User: Which surface of the target does this minibinder cover? The target is ferritin from Francisellaceae.

Target sequence: MISKRLLYALNDQFNYELESANIYLAMAGYTADLGLGGFTNWFMAQYEEELFHAKKIMKFISDKNGRIEVKSVAAPQNNFNSLLEVFQATLVHKQEVSTRFYDLMNIALEEKEHSTKSFLQWFIDEQVEEATVGDMINKIKFVKDSGLYLLDQEAAKRNFNAPSL

Starting binder: SRLRRNLRKLEDLLKKFPKNPDALKKFIKFFKENFGNEAFSKILERNARRINSTSDPFERYRLFKQFKFTFKFIAKELLEEEEEEQ

Backbone model:
Amino acid sequence: MISKRLLYALNDQFNYELESANIYLAMAGYTADLGLGGFTNWFMAQYEEELFHAKKIMKFISDKNGRIEVKSVAAPQNNFNSLLEVFQATLVHKQEVSTRFYDLMNIALEEKEHSTKSFLQWFIDEQVEEATVGDMINKIKFVKDSGLYLLDQEAAKRNFNAPSL
Amino acid sequence: SRLRRNLRKLEDLLKKFPKNPDALKKFIKFFKENFGNEAFSKILERNARRINSTSDPFERYRLFKQFKFTFKFIAKELLEEEEEEQ
């Protein structure tokens, strides 16, 4: 039922979510090295979210009688010049993810593939988090180095509870 | 401004793709040499490598559209940063 075009695009997104997980894991490693346990928690939560996204896409592909192809992914950046740079990279990456899901939705709409359209809506609805990252960037700029501990305590409160696949 | 001039040069390079397959390599080199943001450079470089390693022409063009949007977003962030520093 699902087209070869949609299958390739969904598989590409599956691998992109794995790459995204590695990106956030590297960011968690960087903040841990700085002694910022709250920000480390924040990026570990994001890491878990990306793994969940990959599993969700894999399940959908399998439900449509397709098969994922696991590909090599680029090594993420491990060294950053500042926490601000980490969050700027995060903001750009989240925008890139949003654009990718809108593009996938457009393919599904062009092909009138209603099950894929319905499946993708969950990801579209999930993409509101960019404002939260933007707010953190603004806070980091405002407090500079002297206030990072307070922002770290705020970041420590983040949780990810995986919903059902 | 120097930032705006450099961004326009990058936009001109993007117009040469896909006719000039080296345009993305030149884009990345120029970005790395003229912009002081390693994280943005790595994002764009990763995406350019993905485009160049994709053989399906439809998927390559889809990835290139994504690259342009990511660059536009990065450019917006850099311009906002310049304005805040004034």

Expert: It covers a mostly helical surface, using its own third and fourth helices. The target offers a nonpolar patch at A89, L91 and V92, and a charged region including E19, E96, R100 and D103. Every structure and binding outcome here is computed, and none is measured.

User: The first round is F73N. The binder's F73, in helix 4, rests against target L91, V92 and Q95. If this is the only difference, does binding stay the same?

Expert: No, predicted binding falls sharply, and the variant has no reliable placement on the target. This design probably depends on the ring to cover the nonpolar patch, which a small, polar asparagine cannot do.

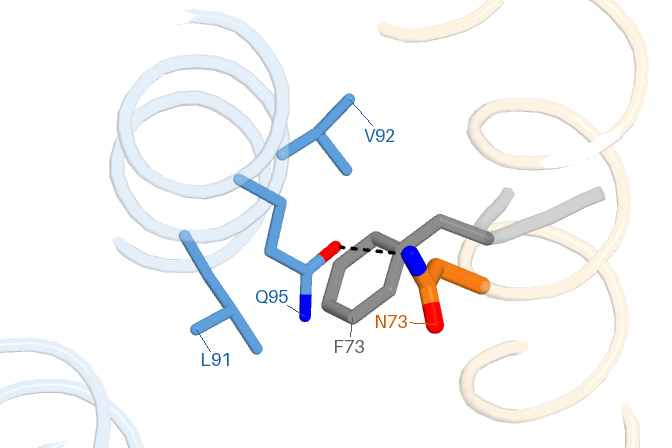
F73N beside target L91, V92 and Q95, with the old side chain gray, the new one orange and target residues blue. These views use one predicted model apiece and draw its polar contacts as dashes; a bond that most other predictions lack is treated as absent in the text.

User: Binder K26, in helix 2, has no lasting contact with the target. Is K26E better, worse or equivalent?

Expert: Far worse in the prediction, with no dependable binding position. Interface contacts don't explain this result.

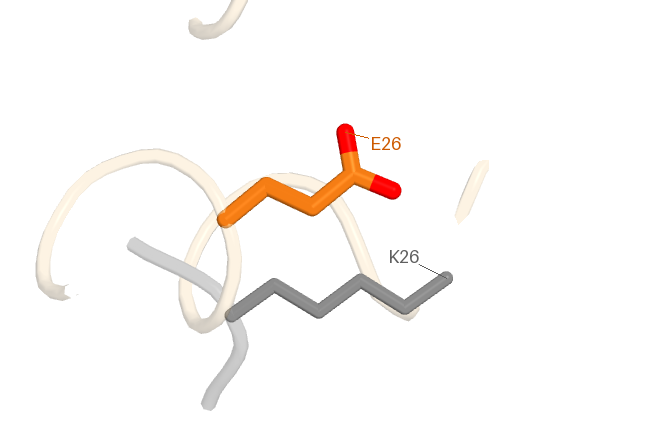
K26E, with no target residue near enough to be drawn.

User: Binder R46, in helix 3, lies against target E19 and A74 and forms salt bridges with E19 and E96. Does R46M strengthen or weaken the complex?

Expert: It weakens the modelled complex and leaves its arrangement uncertain. Methionine is long but uncharged, so the likely cost is the pairing with those glutamates.

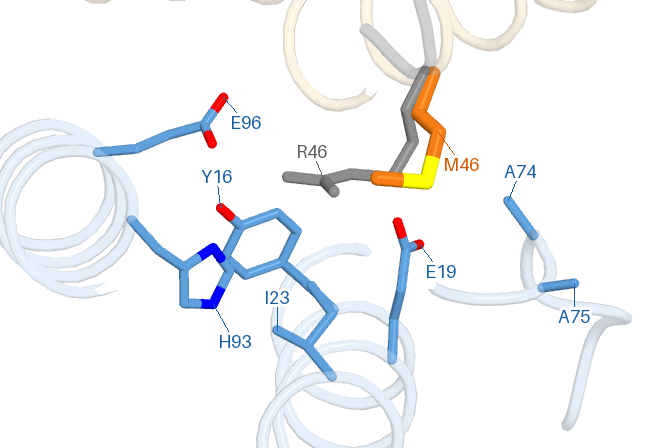
R46M laid onto the earlier design's pose, with target residues including E19, A74 and E96.

User: Should I prioritize I43L? The binder's I43 sits in helix 3, against target A89 and V92.

Expert: No, expected binding drops steeply, and no clear docking emerges. Leucine is just as large and nonpolar but branches farther from the backbone, which suggests that shape matters at this spot.

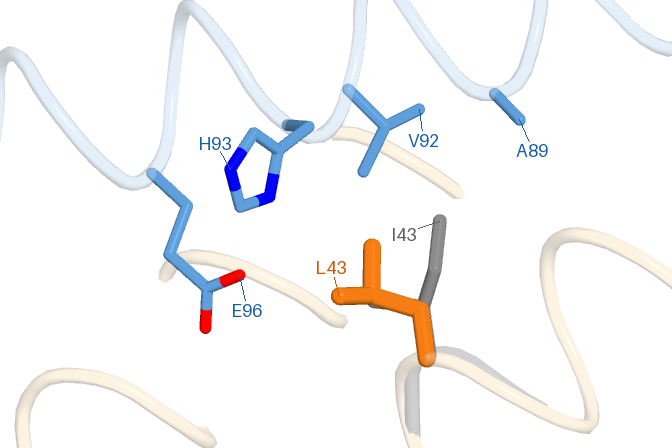
I43L laid onto the earlier design's pose, with target A89, V92, H93 and E96.

User: Binder E77, in helix 4, only grazes target L91. Would binding be unchanged with E77D alone?

Expert: No, computed binding decreases greatly, and the binder's position becomes doubtful. Such a faint contact hardly accounts for that, though aspartate's poorer fit in helices may contribute.

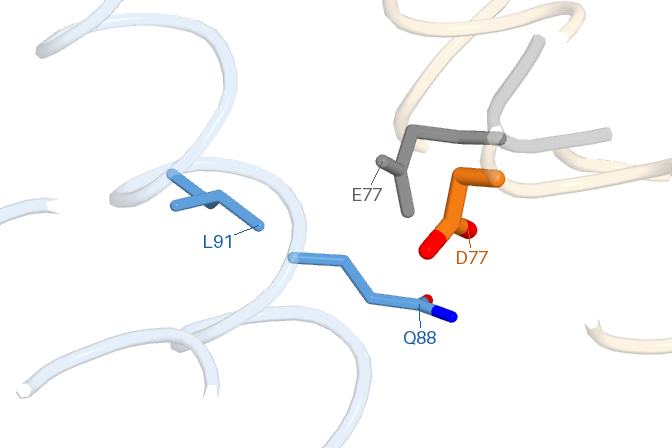
E77D near target Q88 and L91.

User: How does R62W rate? Binder R62, in helix 4, leans on target D103 and forms a salt bridge with it, close to the like-charged target R100.

Expert: As a much worse predicted binder, without a trustworthy pose. Any relief from repulsion is apparently outweighed by losing the salt bridge or by having to fit a bulky ring.

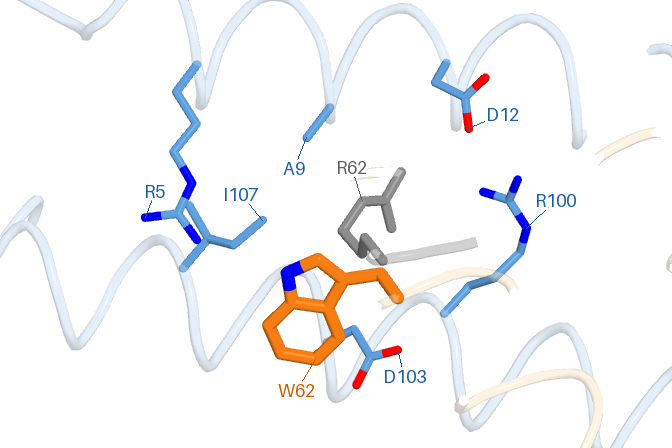
R62W among target residues including D12, R100 and D103.

User: Binder Q66, in helix 4, just brushes target T99 and R100. Does Q66I make the complex stronger or weaker?

Expert: Much stronger, by prediction, and this becomes the best design so far. I66 settles against target E96 and R100. Binder K65 gains a salt bridge to target D103, while binder R46 loses its bridge to E96. Isoleucine probably suits the carbon stems of those charged target residues, which offer nonpolar surface too.

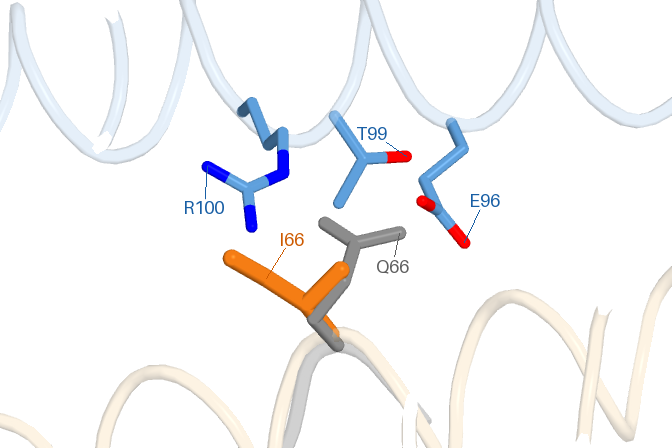
Q66I with target E96, T99 and R100.

User: With Q66I carried forward, is R50N worth prioritizing? Binder R50, in helix 3, lies on target Y16 and pairs with E19, near target R100.

Expert: No, predicted binding falls a long way. N50 scarcely reaches E19, and binder R62 and K65 both lose their salt bridges to target D103. Arginine's reach and charge seem to anchor this region.

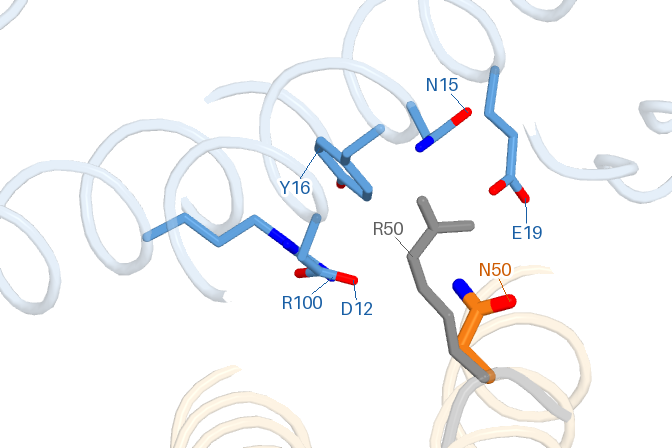
R50N with target residues including Y16, E19 and R100.

User: If R50A replaces that same arginine instead, does binding match the best design so far?

Expert: No, it is expected to decrease, though less severely. A50 makes no persistent target contact, again pointing to the lost Y16 packing and E19 pairing. Alanine favors helices more than asparagine does, which may soften the loss.

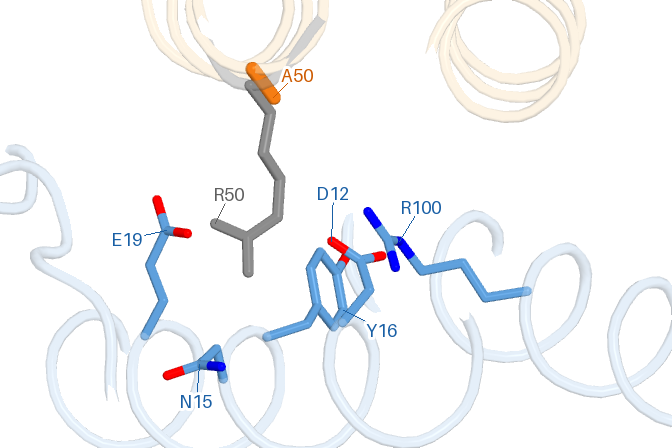
R50A with target residues including Y16, E19 and R100.

User: Binder R62 now touches target A9 and D103 and bridges to both D12 and D103. Is R62Q a better, worse or equivalent binder?

Expert: A far worse one as modelled, with no convincing placement. Glutamine has none of tryptophan's bulk, so the missing positive charge is the simplest explanation for both replacements.

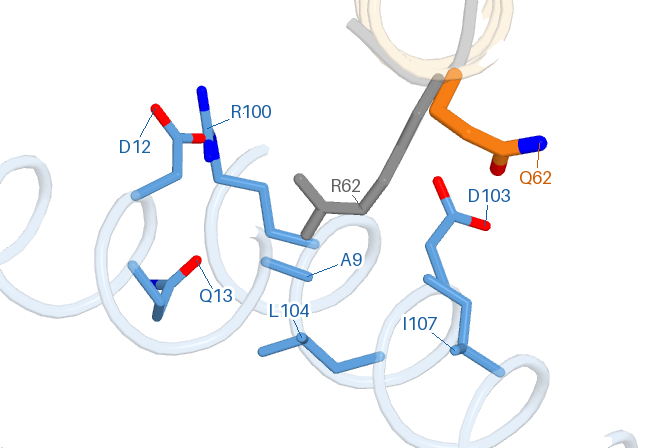
R62Q among target residues including A9, D12 and D103.

User: Does E77I strengthen or weaken the complex? The binder's glutamate still only skims target L91.

Expert: It strengthens the predicted complex and joins Q66I in the best design so far. I77 lightly touches target Q88, L91 and V92. These contacts are thin evidence, but a nonpolar side chain may suit the edge of that patch better than either acid.

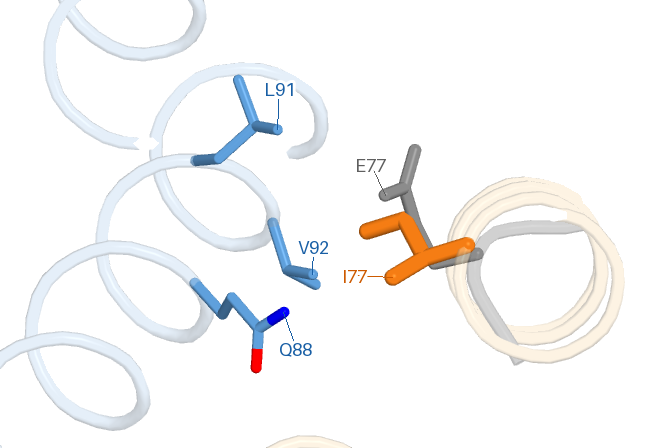
E77I beside target Q88, L91 and V92.

User: Binder E38, in helix 3, makes glancing contact with target Q77 and E85. Should E38P be a priority?

Expert: Not particularly, since computed binding is about the same, and E38 stays. P38 brushes those residues and target N81. Proline is often tolerated near the start of a helix, which may apply here.

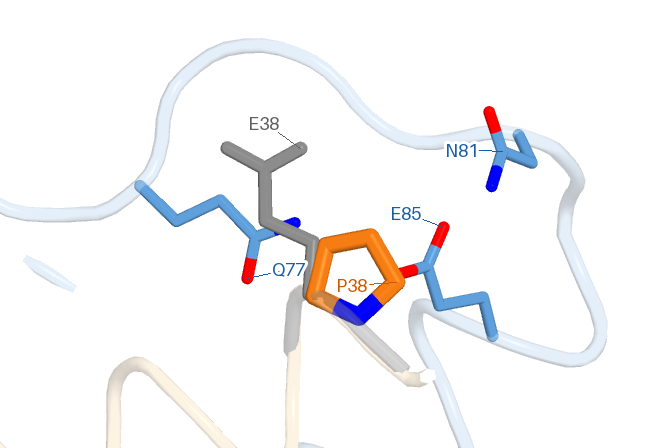
E38P near target Q77, N81 and E85.

User: This round is G36D/E59M/F69P. The binder's loop residue G36 has no regular target contact. In helix 4, E59 grazes target A9 and F69 rests on target T99. Does binding stay level?

Expert: No, it is predicted to fall heavily, and the set is dropped. Neither D36 nor P69 keeps a target contact, and M59 meets target V128, outside the original site. Binder R46 loses its salt bridge to target E19, and binder T70 its hydrogen bond to target E96. Proline may distort helix 4, but this round doesn't isolate it.

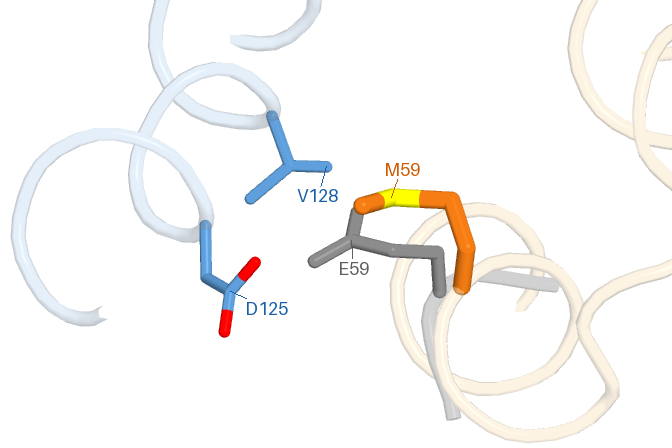
E59M with target D125 and V128, the old binder laid onto the new pose.

User: How does G36D/E59M/L63H compare? G36 and E59 start as before, and binder L63, in helix 4, faintly contacts target D12 and R100.

Expert: It is a better predicted binder, and all three replacements carry forward. M59 lies against target Y8, A9 and D12, while H63 keeps the faint contacts and D36 has no steady ones. Binder F58 gains packing on target I107, and binder R62 a hydrogen bond to the backbone of target R100. Methionine's packing is a plausible contributor, though the credit belongs to the set. The contrast also casts more suspicion on F69P.

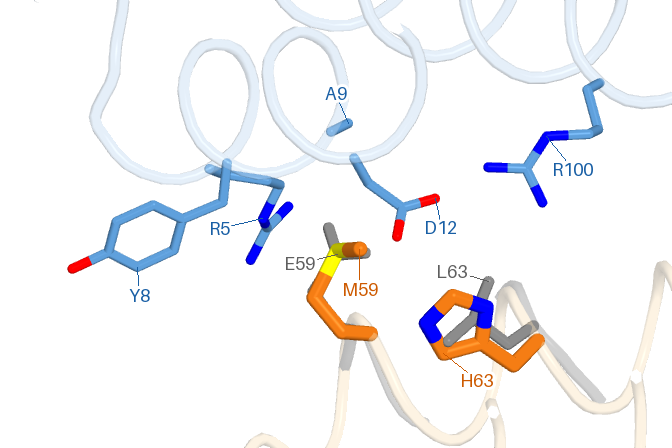
E59M/L63H with target R5, Y8, A9, D12 and R100.

User: On this design, binder E38 skims target Q77, N79 and E85. Does E38P now tighten or loosen the complex?

Expert: Neither, in the prediction, so it isn't kept. P38 trades a light touch on target N79 for one on N81. The position seems too peripheral to matter much.

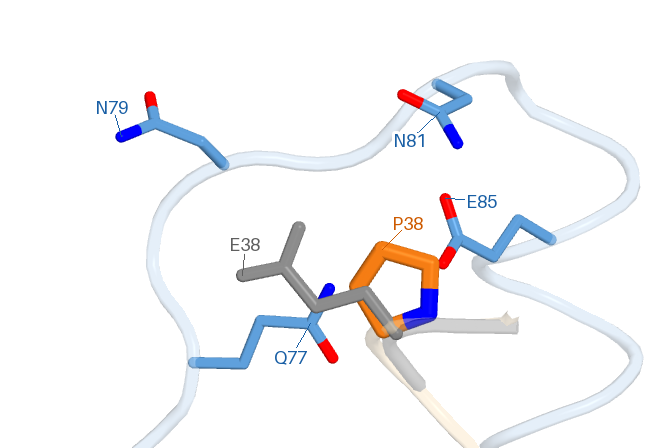
E38P near target Q77, N79, N81 and E85.

User: Should I prioritize K42S/K65R/F73N? Binder K42, in helix 3, rests on target Q77. In helix 4, K65 pairs with target D103, and F73 covers target L91, V92 and Q95.

Expert: There is no particular reason to, as expected binding hardly moves, and the best design so far stands. S42 only brushes Q77, R65 keeps the salt bridge, and N73 packs against Q95 alone. F73N is very costly in the starting design, so either the accumulated replacements make the ring dispensable or its two companions compensate. This round can't separate those explanations.

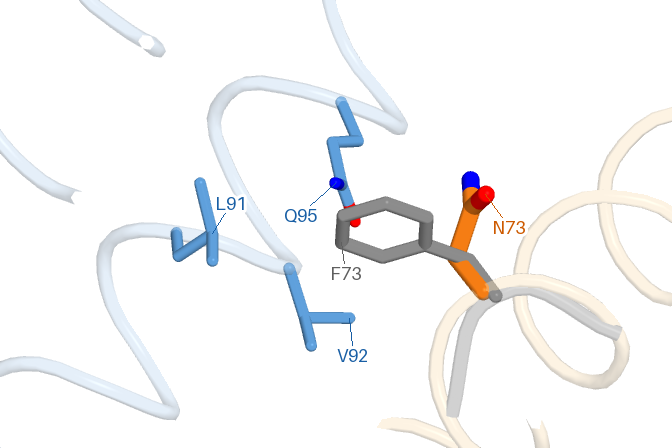
F73N beside target L91, V92 and Q95.

User: Binder E81, in helix 4, hydrogen-bonds to target Q88. If E81D is the only change, does binding remain the same?

Expert: Yes, predicted binding is about the same, and E81 stays. D81 keeps the hydrogen bond and adds a salt bridge to target K141, perhaps too exposed to water to add much.

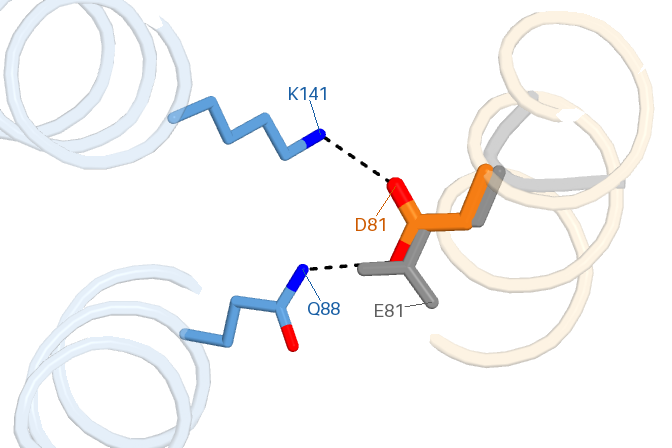
E81D with target Q88 and K141.

User: Which design is best overall?

Expert: The one carrying G36D/E59M/L63H/Q66I/E77I. It is predicted to bind far better than the start, with a confidently modelled interface.

Final binder: SRLRRNLRKLEDLLKKFPKNPDALKKFIKFFKENFDNEAFSKILERNARRINSTSDPFMRYRHFKIFKFTFKFIAKILLEEEEEEQ

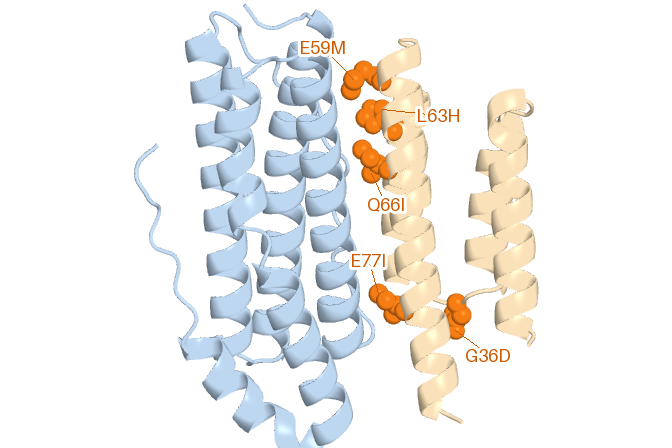
The whole final complex, with the target pale blue, the binder pale orange and side chains that differ from the start as orange spheres.

User: What does this target want from a binder?

Expert: The predictions favor long, positive side chains facing the target's acids: binder R46 at E19, R50 at E19 and E96, and R62 at D12 and D103. Either lysine or arginine at binder position 65 can also pair with D103.

They also favor well-fitted nonpolar side chains, especially binder I43 on target A89 and V92, and binder I66 against target E96 and R100. Binder I77 helps beside the nonpolar patch, and M59 near target Y8 belongs to a favorable set. Binder F73 covers target L91 and V92, though its importance depends on the rest of the design. Binder positions 38 and 81 tolerate the replacements tried.

The predictions argue against removing those three arginines, against K26E, and probably against proline within helix 4. Even conservative replacements deserve caution, since I43L and E77D both sharply lower modelled binding.